# Side-chain requirements of a minibinder against a Bacillaceae glutaredoxin

The target was a glutaredoxin from Bacillaceae, a member of a family of small thiol-disulfide redox proteins.

Target sequence: MEVIVFSAKSCGFCHQQSEFLKRNGVEFIEKDVMADKTVFQEFQSLGGTGTPFTIVKRDGAIASKITGFNKDKLVQDLGIEELNG

Starting minibinder, 71 residues: SNNEIIDMEITEAEKDGEKADFMIVYYKSKTARILEFAPEDGMIKLLDTLKNASKDAARKAAEKYIKEFLQ

Predicted starting complex, target first:
Amino acid sequence: MEVIVFSAKSCGFCHQQSEFLKRNGVEFIEKDVMADKTVFQEFQSLGGTGTPFTIVKRDGAIASKITGFNKDKLVQDLGIEELNG
Amino acid sequence: SNNEIIDMEITEAEKDGEKADFMIVYYKSKTARILEFAPEDGMIKLLDTLKNASKDAARKAAEKYIKEFLQ
């Protein structure tokens, strides 16, 4: 499973999602859509309409695209066991 | 077609403690798009699409949207 998160510096929910994923032991690649026009091009070509925008790949194929910090969908699509201790 | 991005320009603005980024995206097709990354949630709003506009015209259009955001 590969996780790619498109983000931006000013995006508060991007920071919150990054912390959520880290706390739950999810590895991900973060790409700043404002740092590089090639990154923004990729983001748009994948259908990005806002940040955070999360791409989940399984077996080299896109399995999920998640717009915004959606905890329920992240839990579901990433198979996160929400920790309560 | 010519959806290739040839340049981007970014301006940060702040309202009520929340930051937003305004971006002008220039395409090979000579289209320019003015975008707002909404405060906090990062949702992108397409504010305008300009065809065959100079960079100066696109910047002036973006300035209008930034001033409206700051009000």

The site on the target comprised the stretch from Ala8 to Phe13, the loop around Met34, a helix bearing Lys37, Phe40, Gln41, Phe43 and Gln44, and the loop from Thr49 to Thr51. The binder faced it with four strands and their adjoining loops.

All structures and effects on binding were computed rather than measured, and reflect how a predictive model judged the interface. Each mutant was made from, and compared with, the best design so far, termed the template.

## 1. I5V/I10V

Binder Ile5 lay against target Phe40 and Gln41, and binder Ile10 against target Met34. Shortening both to valine yielded a predicted tighter binder, which became the template. Val5 left Phe40 but kept its packing and backbone hydrogen bond with Gln41, Val10 still met Met34, and binder Tyr27 settled against target Gln44. The smaller side chains may have let the sheet seat more closely.

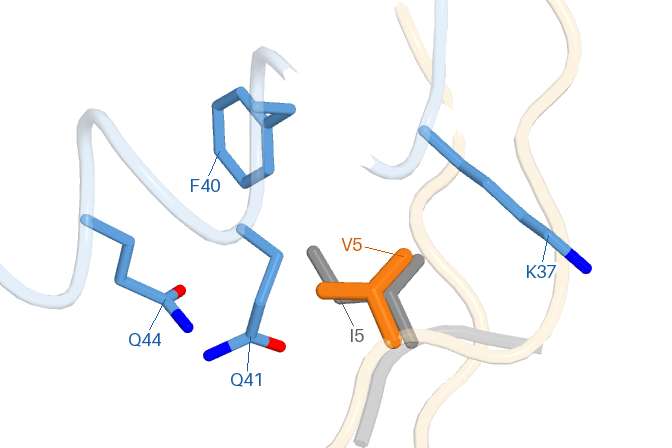
I5V beside target Lys37, Phe40, Gln41 and Gln44, with the old side chain gray, the new one orange and target residues blue. Each close-up shows one of several predicted models, with close polar atoms joined by dashes; the description keeps to bonds found in a majority of the models.

## 2. E4H/M8E/D41V

Binder Glu4 grazed target Gln41, Met8 rested on target Met34, Asp36 and Lys37, and Asp41 on target Phe13. With E4H/M8E/D41V in place, predicted engagement was far worse than the template's. The mutant could not be placed on the target with confidence. Burying a charge at position 8 was a plausible cause, though no contacts were available to support it.

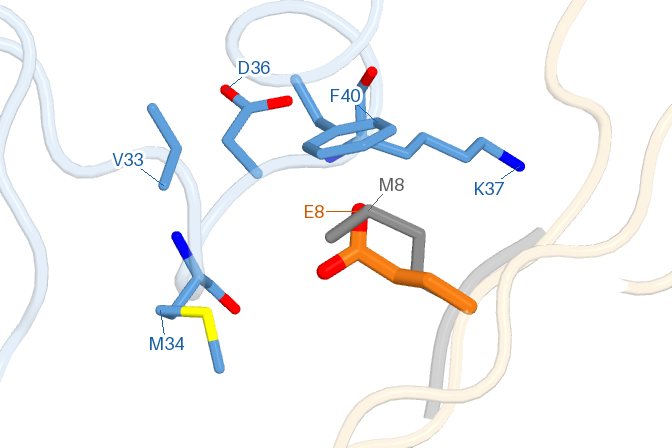
M8E with target Val33, Met34, Asp36, Lys37 and Phe40.

## 3. M8Y/R33K/P39F

This mutant replaced binder Met8 again, along with Arg33, which skimmed target Gln44, and Pro39, whose backbone bonded to that of target Gly12. Its complex was expected to form far less readily. Tyr8 kept the packing and added hydrogen bonds to the target backbone from Met34 to Asp36, while Phe39 met target Ser10 without the Gly12 bond. Losing proline's restraint on the loop may have outweighed the added bonds.

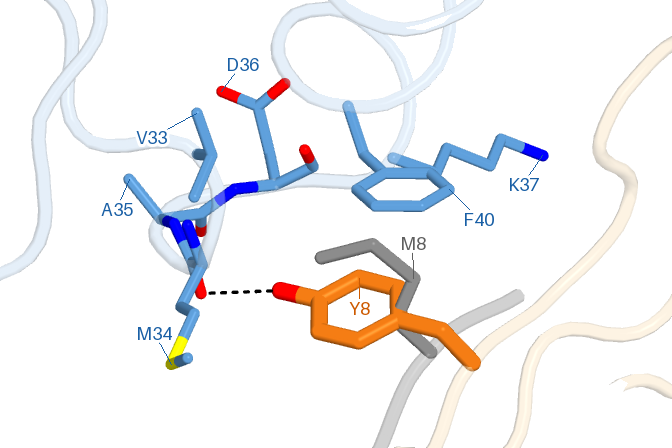
M8Y with the target segment from Val33 to Lys37, and Phe40.

## 4. I44L/A62R

Binder Ile44 sat against target Phe43, Thr49 and Gly50, whereas Ala62, in the binder's helix, had no lasting target contact. Applied to the template, I44L/A62R disfavored predicted binding. The binder adopted a different pose, in which neither new residue held a steady contact with the target. The contacts did not reveal which substitution moved it.

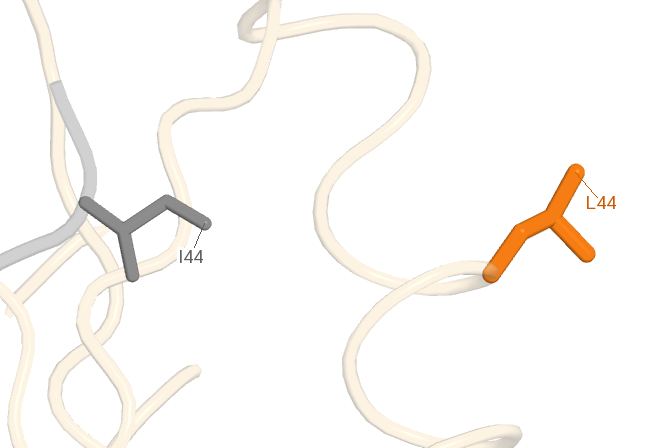
I44L, with the old binder laid onto the new pose and no target residue near enough to draw.

## 5. M43I/E63R

Binder Met43 only brushed target Thr49 and Gly50, and the helical Glu63 had no persistent partner on the target. The prediction flagged M43I/E63R as possibly neutral for affinity, and the template was retained. Ile43 brushed Gly50 and Arg63 remained unengaged, suggesting that both positions were peripheral.

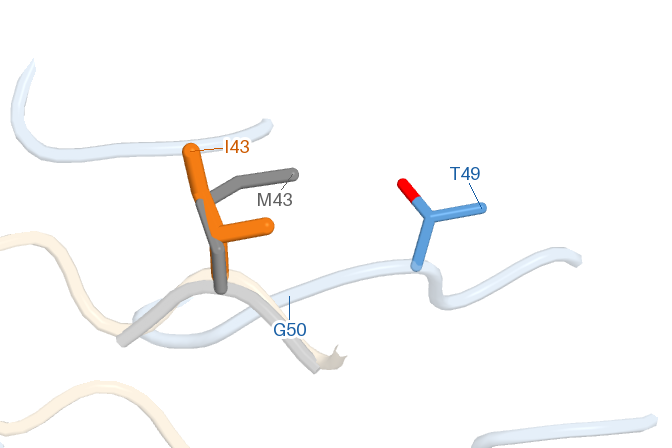
M43I near target Thr49 and Gly50.

## 6. D21E/I44L/L46P

Binder Asp21 hydrogen-bonded to target Ser10 and touched Met34; Ile44 met target Phe43, Thr49 and Gly50; Leu46 had no regular target contact. With D21E/I44L/L46P, the binder ended up binding better in the model and became the template.

Glu21 preserved both interactions, Leu44 touched Phe43 and paired its backbone with that of Thr49, and Pro46 stayed unengaged. Binder Pro39 gained contact with target Ser10, while binder Leu35 and Phe37 lost target Phe40 and Val33, respectively. Since I44L had also appeared in mutant 4, its effect probably depended on the accompanying substitutions or was masked by them.

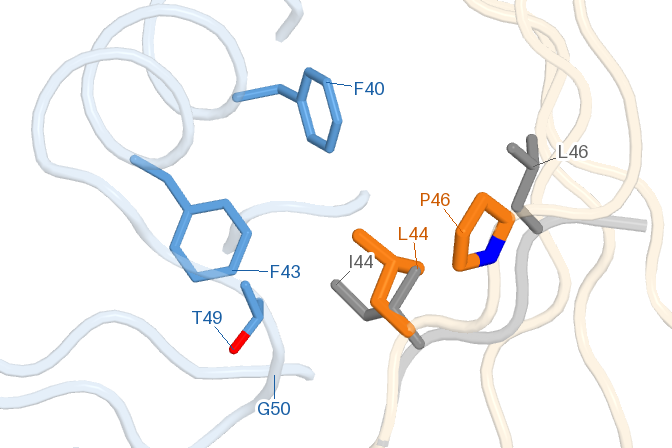
I44L/L46P with target Phe40, Phe43, Thr49 and Gly50.

## 7. E21K/D41R/L44F

Binder Glu21 bridged target Ser10 and Met34, Asp41 grazed target Phe13 and Thr51, and Leu44 met target Phe43 and Thr49. E21K/D41R/L44F yielded a predicted looser binder. Phe44 additionally reached target Val33, Met34 and Phe40, and Arg41 remained marginal. However, Lys21 lacked the Ser10 hydrogen bond and binder Pro39 lost its bond to target Gly12, losses that extra packing apparently did not offset.

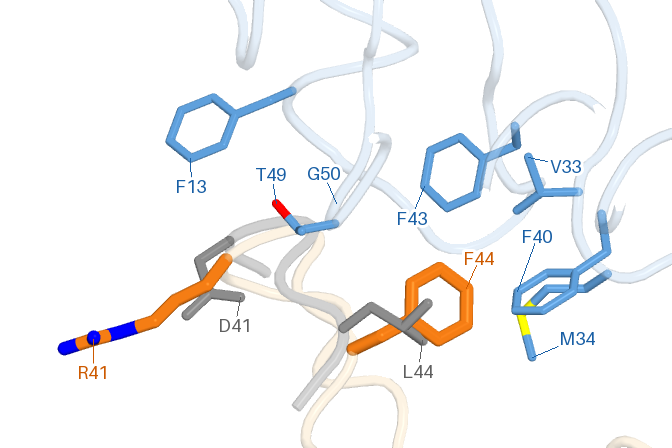
L44F/D41R with target residues including Phe13, Met34, Phe40 and Phe43.

## 8. L35F/D41T

Binder Leu35 no longer touched the target consistently, and Asp41 lay at the fringe of target Phe13 and Thr51. With L35F/D41T in place, the target was predicted to be engaged better, and both substitutions were carried forward. Phe35 reached target Phe40, while Thr41 stayed at the fringe. The new aromatic contact offered the likelier explanation, although neither change was tested alone.

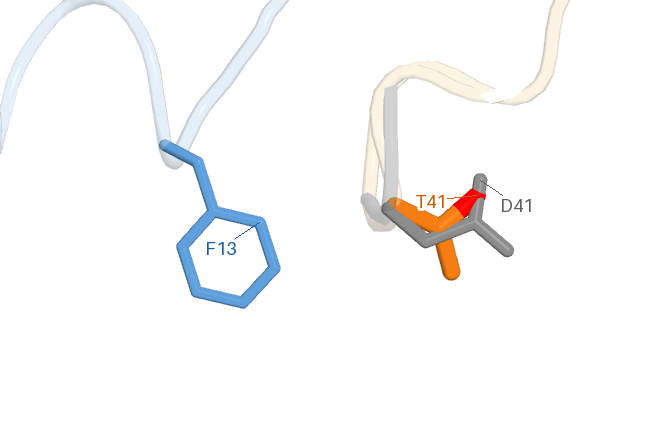
D41T beside target Phe13.

## 9. V5A/P39K/L44I

In the new template, binder Val5 contacted target Lys37 and Gln41, Pro39 target Ser10 and Gly12, and Leu44 target Phe40 and Thr49. After V5A/P39K/L44I, the complex was expected to form far less readily. Ile44 kept its contacts and added target Phe43, but Lys39 lost the Gly12 bond, and both Ala5 and the backbone of binder Ile6 let go of Lys37. Two anchoring points thus seemed to weaken together.

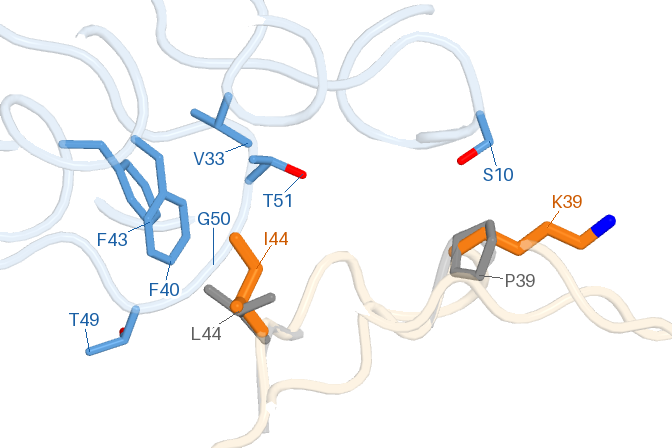
L44I/P39K with target residues including Ser10, Phe40, Phe43 and Thr49.

## 10. E4K/I6A

Binder Glu4 lightly touched target Gln41, and Ile6 bonded to target Lys37 through its backbone. Applied to the template, E4K/I6A was computed to be binding-neutral and was not kept. Lys4 leaned on Gln41 and Ala6 retained the hydrogen bond, consistent with position 6 contributing mainly through its main chain.

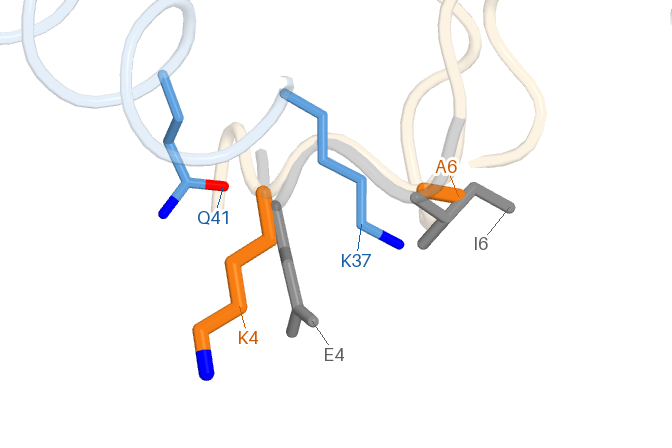
I6A/E4K beside target Lys37 and Gln41.

## 11. V5T/V10L/E21R

Binder Val5 adjoined target Lys37 and Gln41, while Val10 and Glu21 both touched target Met34, the glutamate also bonding to target Ser10. The prediction flagged V5T/V10L/E21R for a possible large loss of affinity. Thr5 kept its backbone bond to Gln41 but not its packing there, and Leu10 scarcely reached Met34. Arg21 exchanged both contacts for a bond to the backbone of target Lys9. Poorer enclosure of Met34 and the missing Ser10 bond may both have contributed.

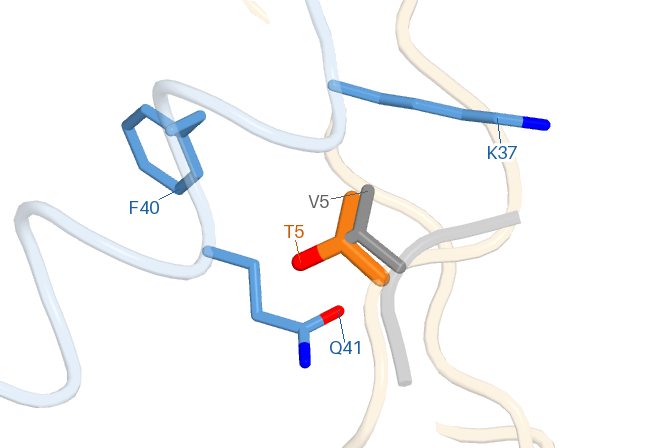
V5T with target Lys37, Phe40 and Gln41.

## 12. E21K/R33A

Binder Glu21, the partner of target Ser10 and Met34, was changed together with Arg33, which skimmed target Gln44. This mutant ended up with worse predicted binding. Lys21 kept Met34 but lost the Ser10 bond, and Ala33 had no stable contact. Together with mutants 7 and 11, this suggested that the serine hydroxyl was best matched by a carboxylate acceptor.

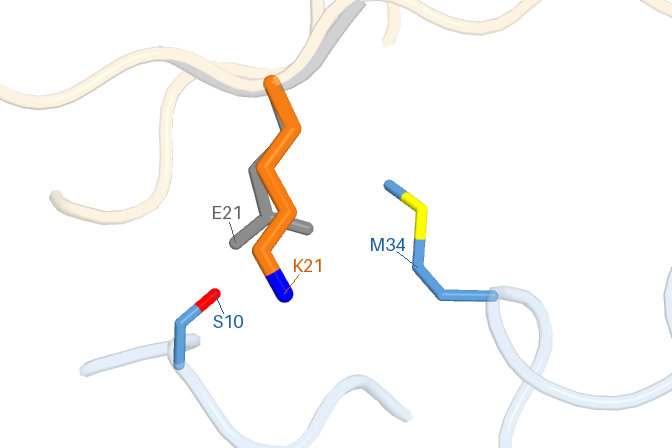
E21K beside target Ser10 and Met34.

## 13. I6N/L44E

Binder Ile6 and Leu44 made backbone bonds to target Lys37 and Thr49, respectively, and the leucine also rested on target Phe40. I6N/L44E yielded a far looser binder in the model. Asn6 kept its bond, whereas Glu44 merely grazed Thr49. Amid other rearrangements, binder Gly42 lost its pairing with target Thr51. A carboxylate facing a hydrophobic patch probably displaced this strand.

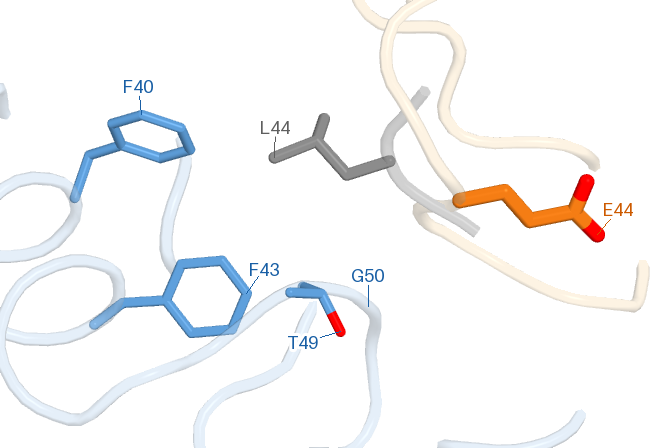
L44E with target Phe40, Phe43, Thr49 and Gly50.

## 14. V5I/R33E/F35Y

Binder Val5 touched target Lys37 and Gln41, Arg33 brushed target Gln44, and Phe35 lay on target Phe40. With V5I/R33E/F35Y in place, predicted engagement about matched that of the template, which was retained. Ile5 reached Phe40, Glu33 still brushed Gln44, and Tyr35 added a hydrogen bond to Gln44. These gains may have been cancelled as binder Ile6 lost its bond to Lys37 and binder Glu21 its contact with target Met34.

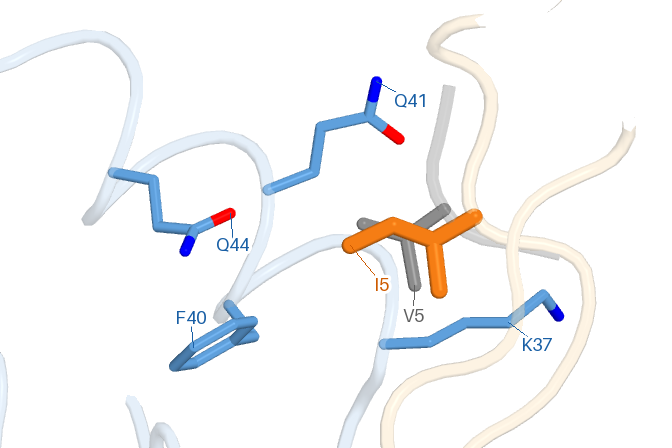
V5I with target Lys37, Phe40, Gln41 and Gln44.

## 15. V5A/G42Y

Binder Val5 lay against target Lys37 and Gln41, and Gly42 paired with the backbone of target Thr51. After V5A/G42Y, the complex was expected to form far less readily. Tyr42 kept the pairing and contacted target Ala8, Ser10 and Cys11, but binder Phe37 and Pro39 lost their packing against Ala8 and Ser10, suggesting crowding. As in mutant 9, Ala5 and binder Ile6 also parted from Lys37, so either substitution could have been responsible.

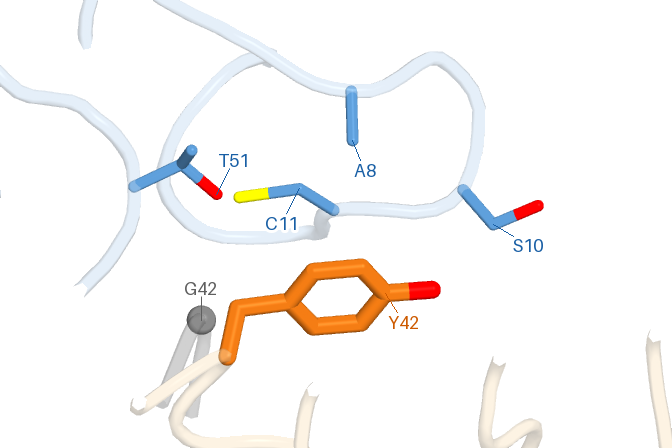
G42Y with target Ala8, Ser10, Cys11 and Thr51.

## 16. T41D/G42D

Binder Thr41 grazed target Phe13 and Thr51, next to the backbone bond between binder Gly42 and Thr51. Applied to the template, T41D/G42D strongly disfavored predicted binding. Asp41 made no steady contact, Asp42 kept the bond and pressed against target Cys11 and Phe13, and binder Pro39 lost its bond to target Gly12. Because earlier templates had carried Asp41, a side chain at position 42 was the more probable difficulty.

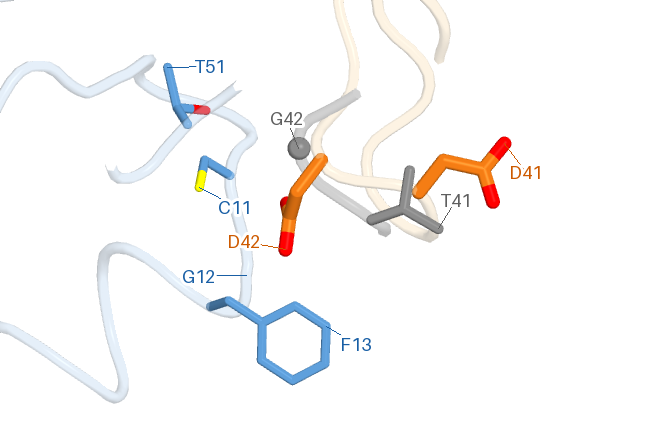
G42D/T41D with target Cys11, Gly12, Phe13 and Thr51.

## 17. V5F/F37Y/E40D

Binder Val5 met target Lys37 and Gln41, Phe37 nestled among target Ala8, Met34 and Thr51, and Glu40 skimmed target Phe13. The prediction flagged V5F/F37Y/E40D for a possible large drop in affinity. Phe5 gained target Phe40 but lost the Gln41 backbone bond, Tyr37 hydrogen-bonded to Thr51, and Asp40 remained marginal. Binder Met8, Val10 and Pro39 lost contacts with target Asp36, Met34 and Gly12, respectively, as though the added bulk had shifted the sheet.

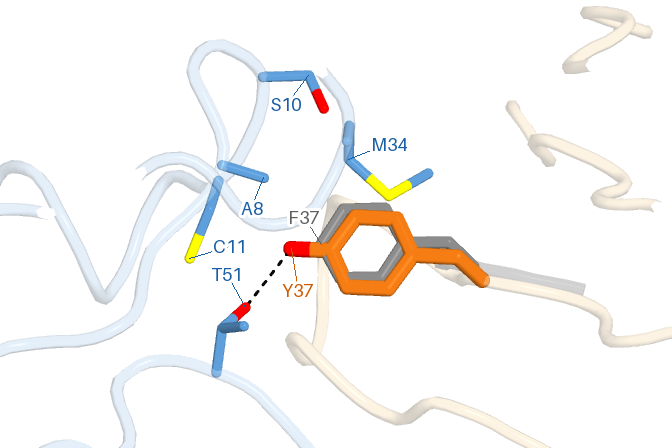
F37Y with target Ala8, Ser10, Cys11, Met34 and Thr51.

## 18. R33E/F35Y/F37K

Binder Arg33 brushed target Gln44, Phe35 lay on target Phe40, and Phe37 contacted target Ala8, Met34 and Thr51. With R33E/F35Y/F37K, the binder ended up with far worse predicted binding. Glu33 and Tyr35 both bonded to Gln44, but Lys37 lost Thr51, and binder Glu21 and Pro39 released target Ser10 and Gly12. Since R33E/F35Y had been tolerated alongside V5I in mutant 14, replacing the ring at position 37 with a charge was the likely cause.

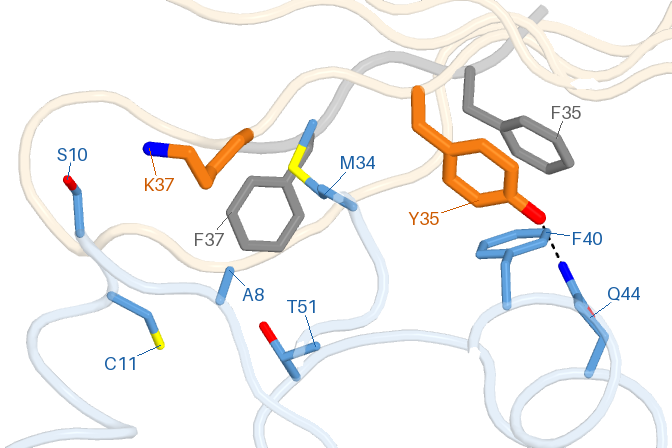
F37K/F35Y with target residues including Ala8, Met34, Phe40, Gln44 and Thr51.

## The final design and the preferences of the site

The best design was mutant 8, which carried I5V/I10V/D21E/L35F/D41T/I44L/L46P. It was predicted to bind far better than the starting design, and its interface was modelled with confidence.

Final sequence: SNNEVIDMEVTEAEKDGEKAEFMIVYYKSKTARIFEFAPETGMLKPLDTLKNASKDAARKAAEKYIKEFLQ

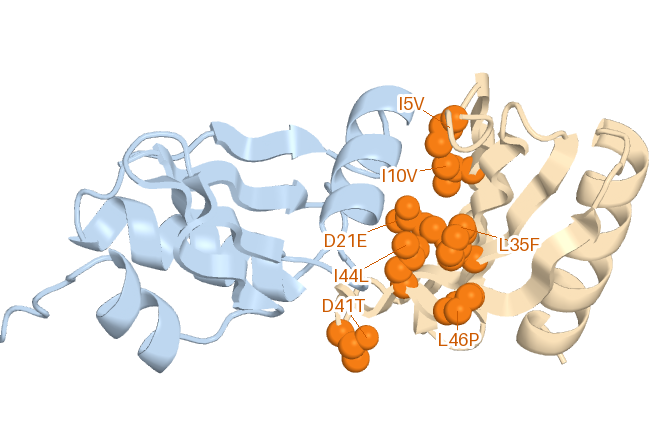
The final complex, with the target pale blue, the binder pale orange and side chains that differ from the start as orange spheres.

The predictions favored a hydrophobic sheet face over target Met34 and Phe40, built from binder Met8, Val10, Met23, Val25, Phe35, Phe37 and Leu44. Around it, binder positions 5, 6, 39, 42 and 44 made backbone hydrogen bonds to target Gln41, Lys37, Gly12, Thr51 and Thr49, respectively. The preferred binders had valine or isoleucine at 5, proline at 39, glycine at 42 and an acidic residue at 21 facing target Ser10, while their Tyr27 bordered target Gln44.

The predictions argued against charges at binder positions 8, 37 and 44, basic residues at 21, alanine or phenylalanine at 5, and replacement of Pro39 or Gly42. Positions 4, 6, 43 and 63 appeared more permissive. These assignments remained inferences, because every mutant combined substitutions. Across the series, added contacts seldom improved predicted binding when the surrounding hydrogen bonds were lost.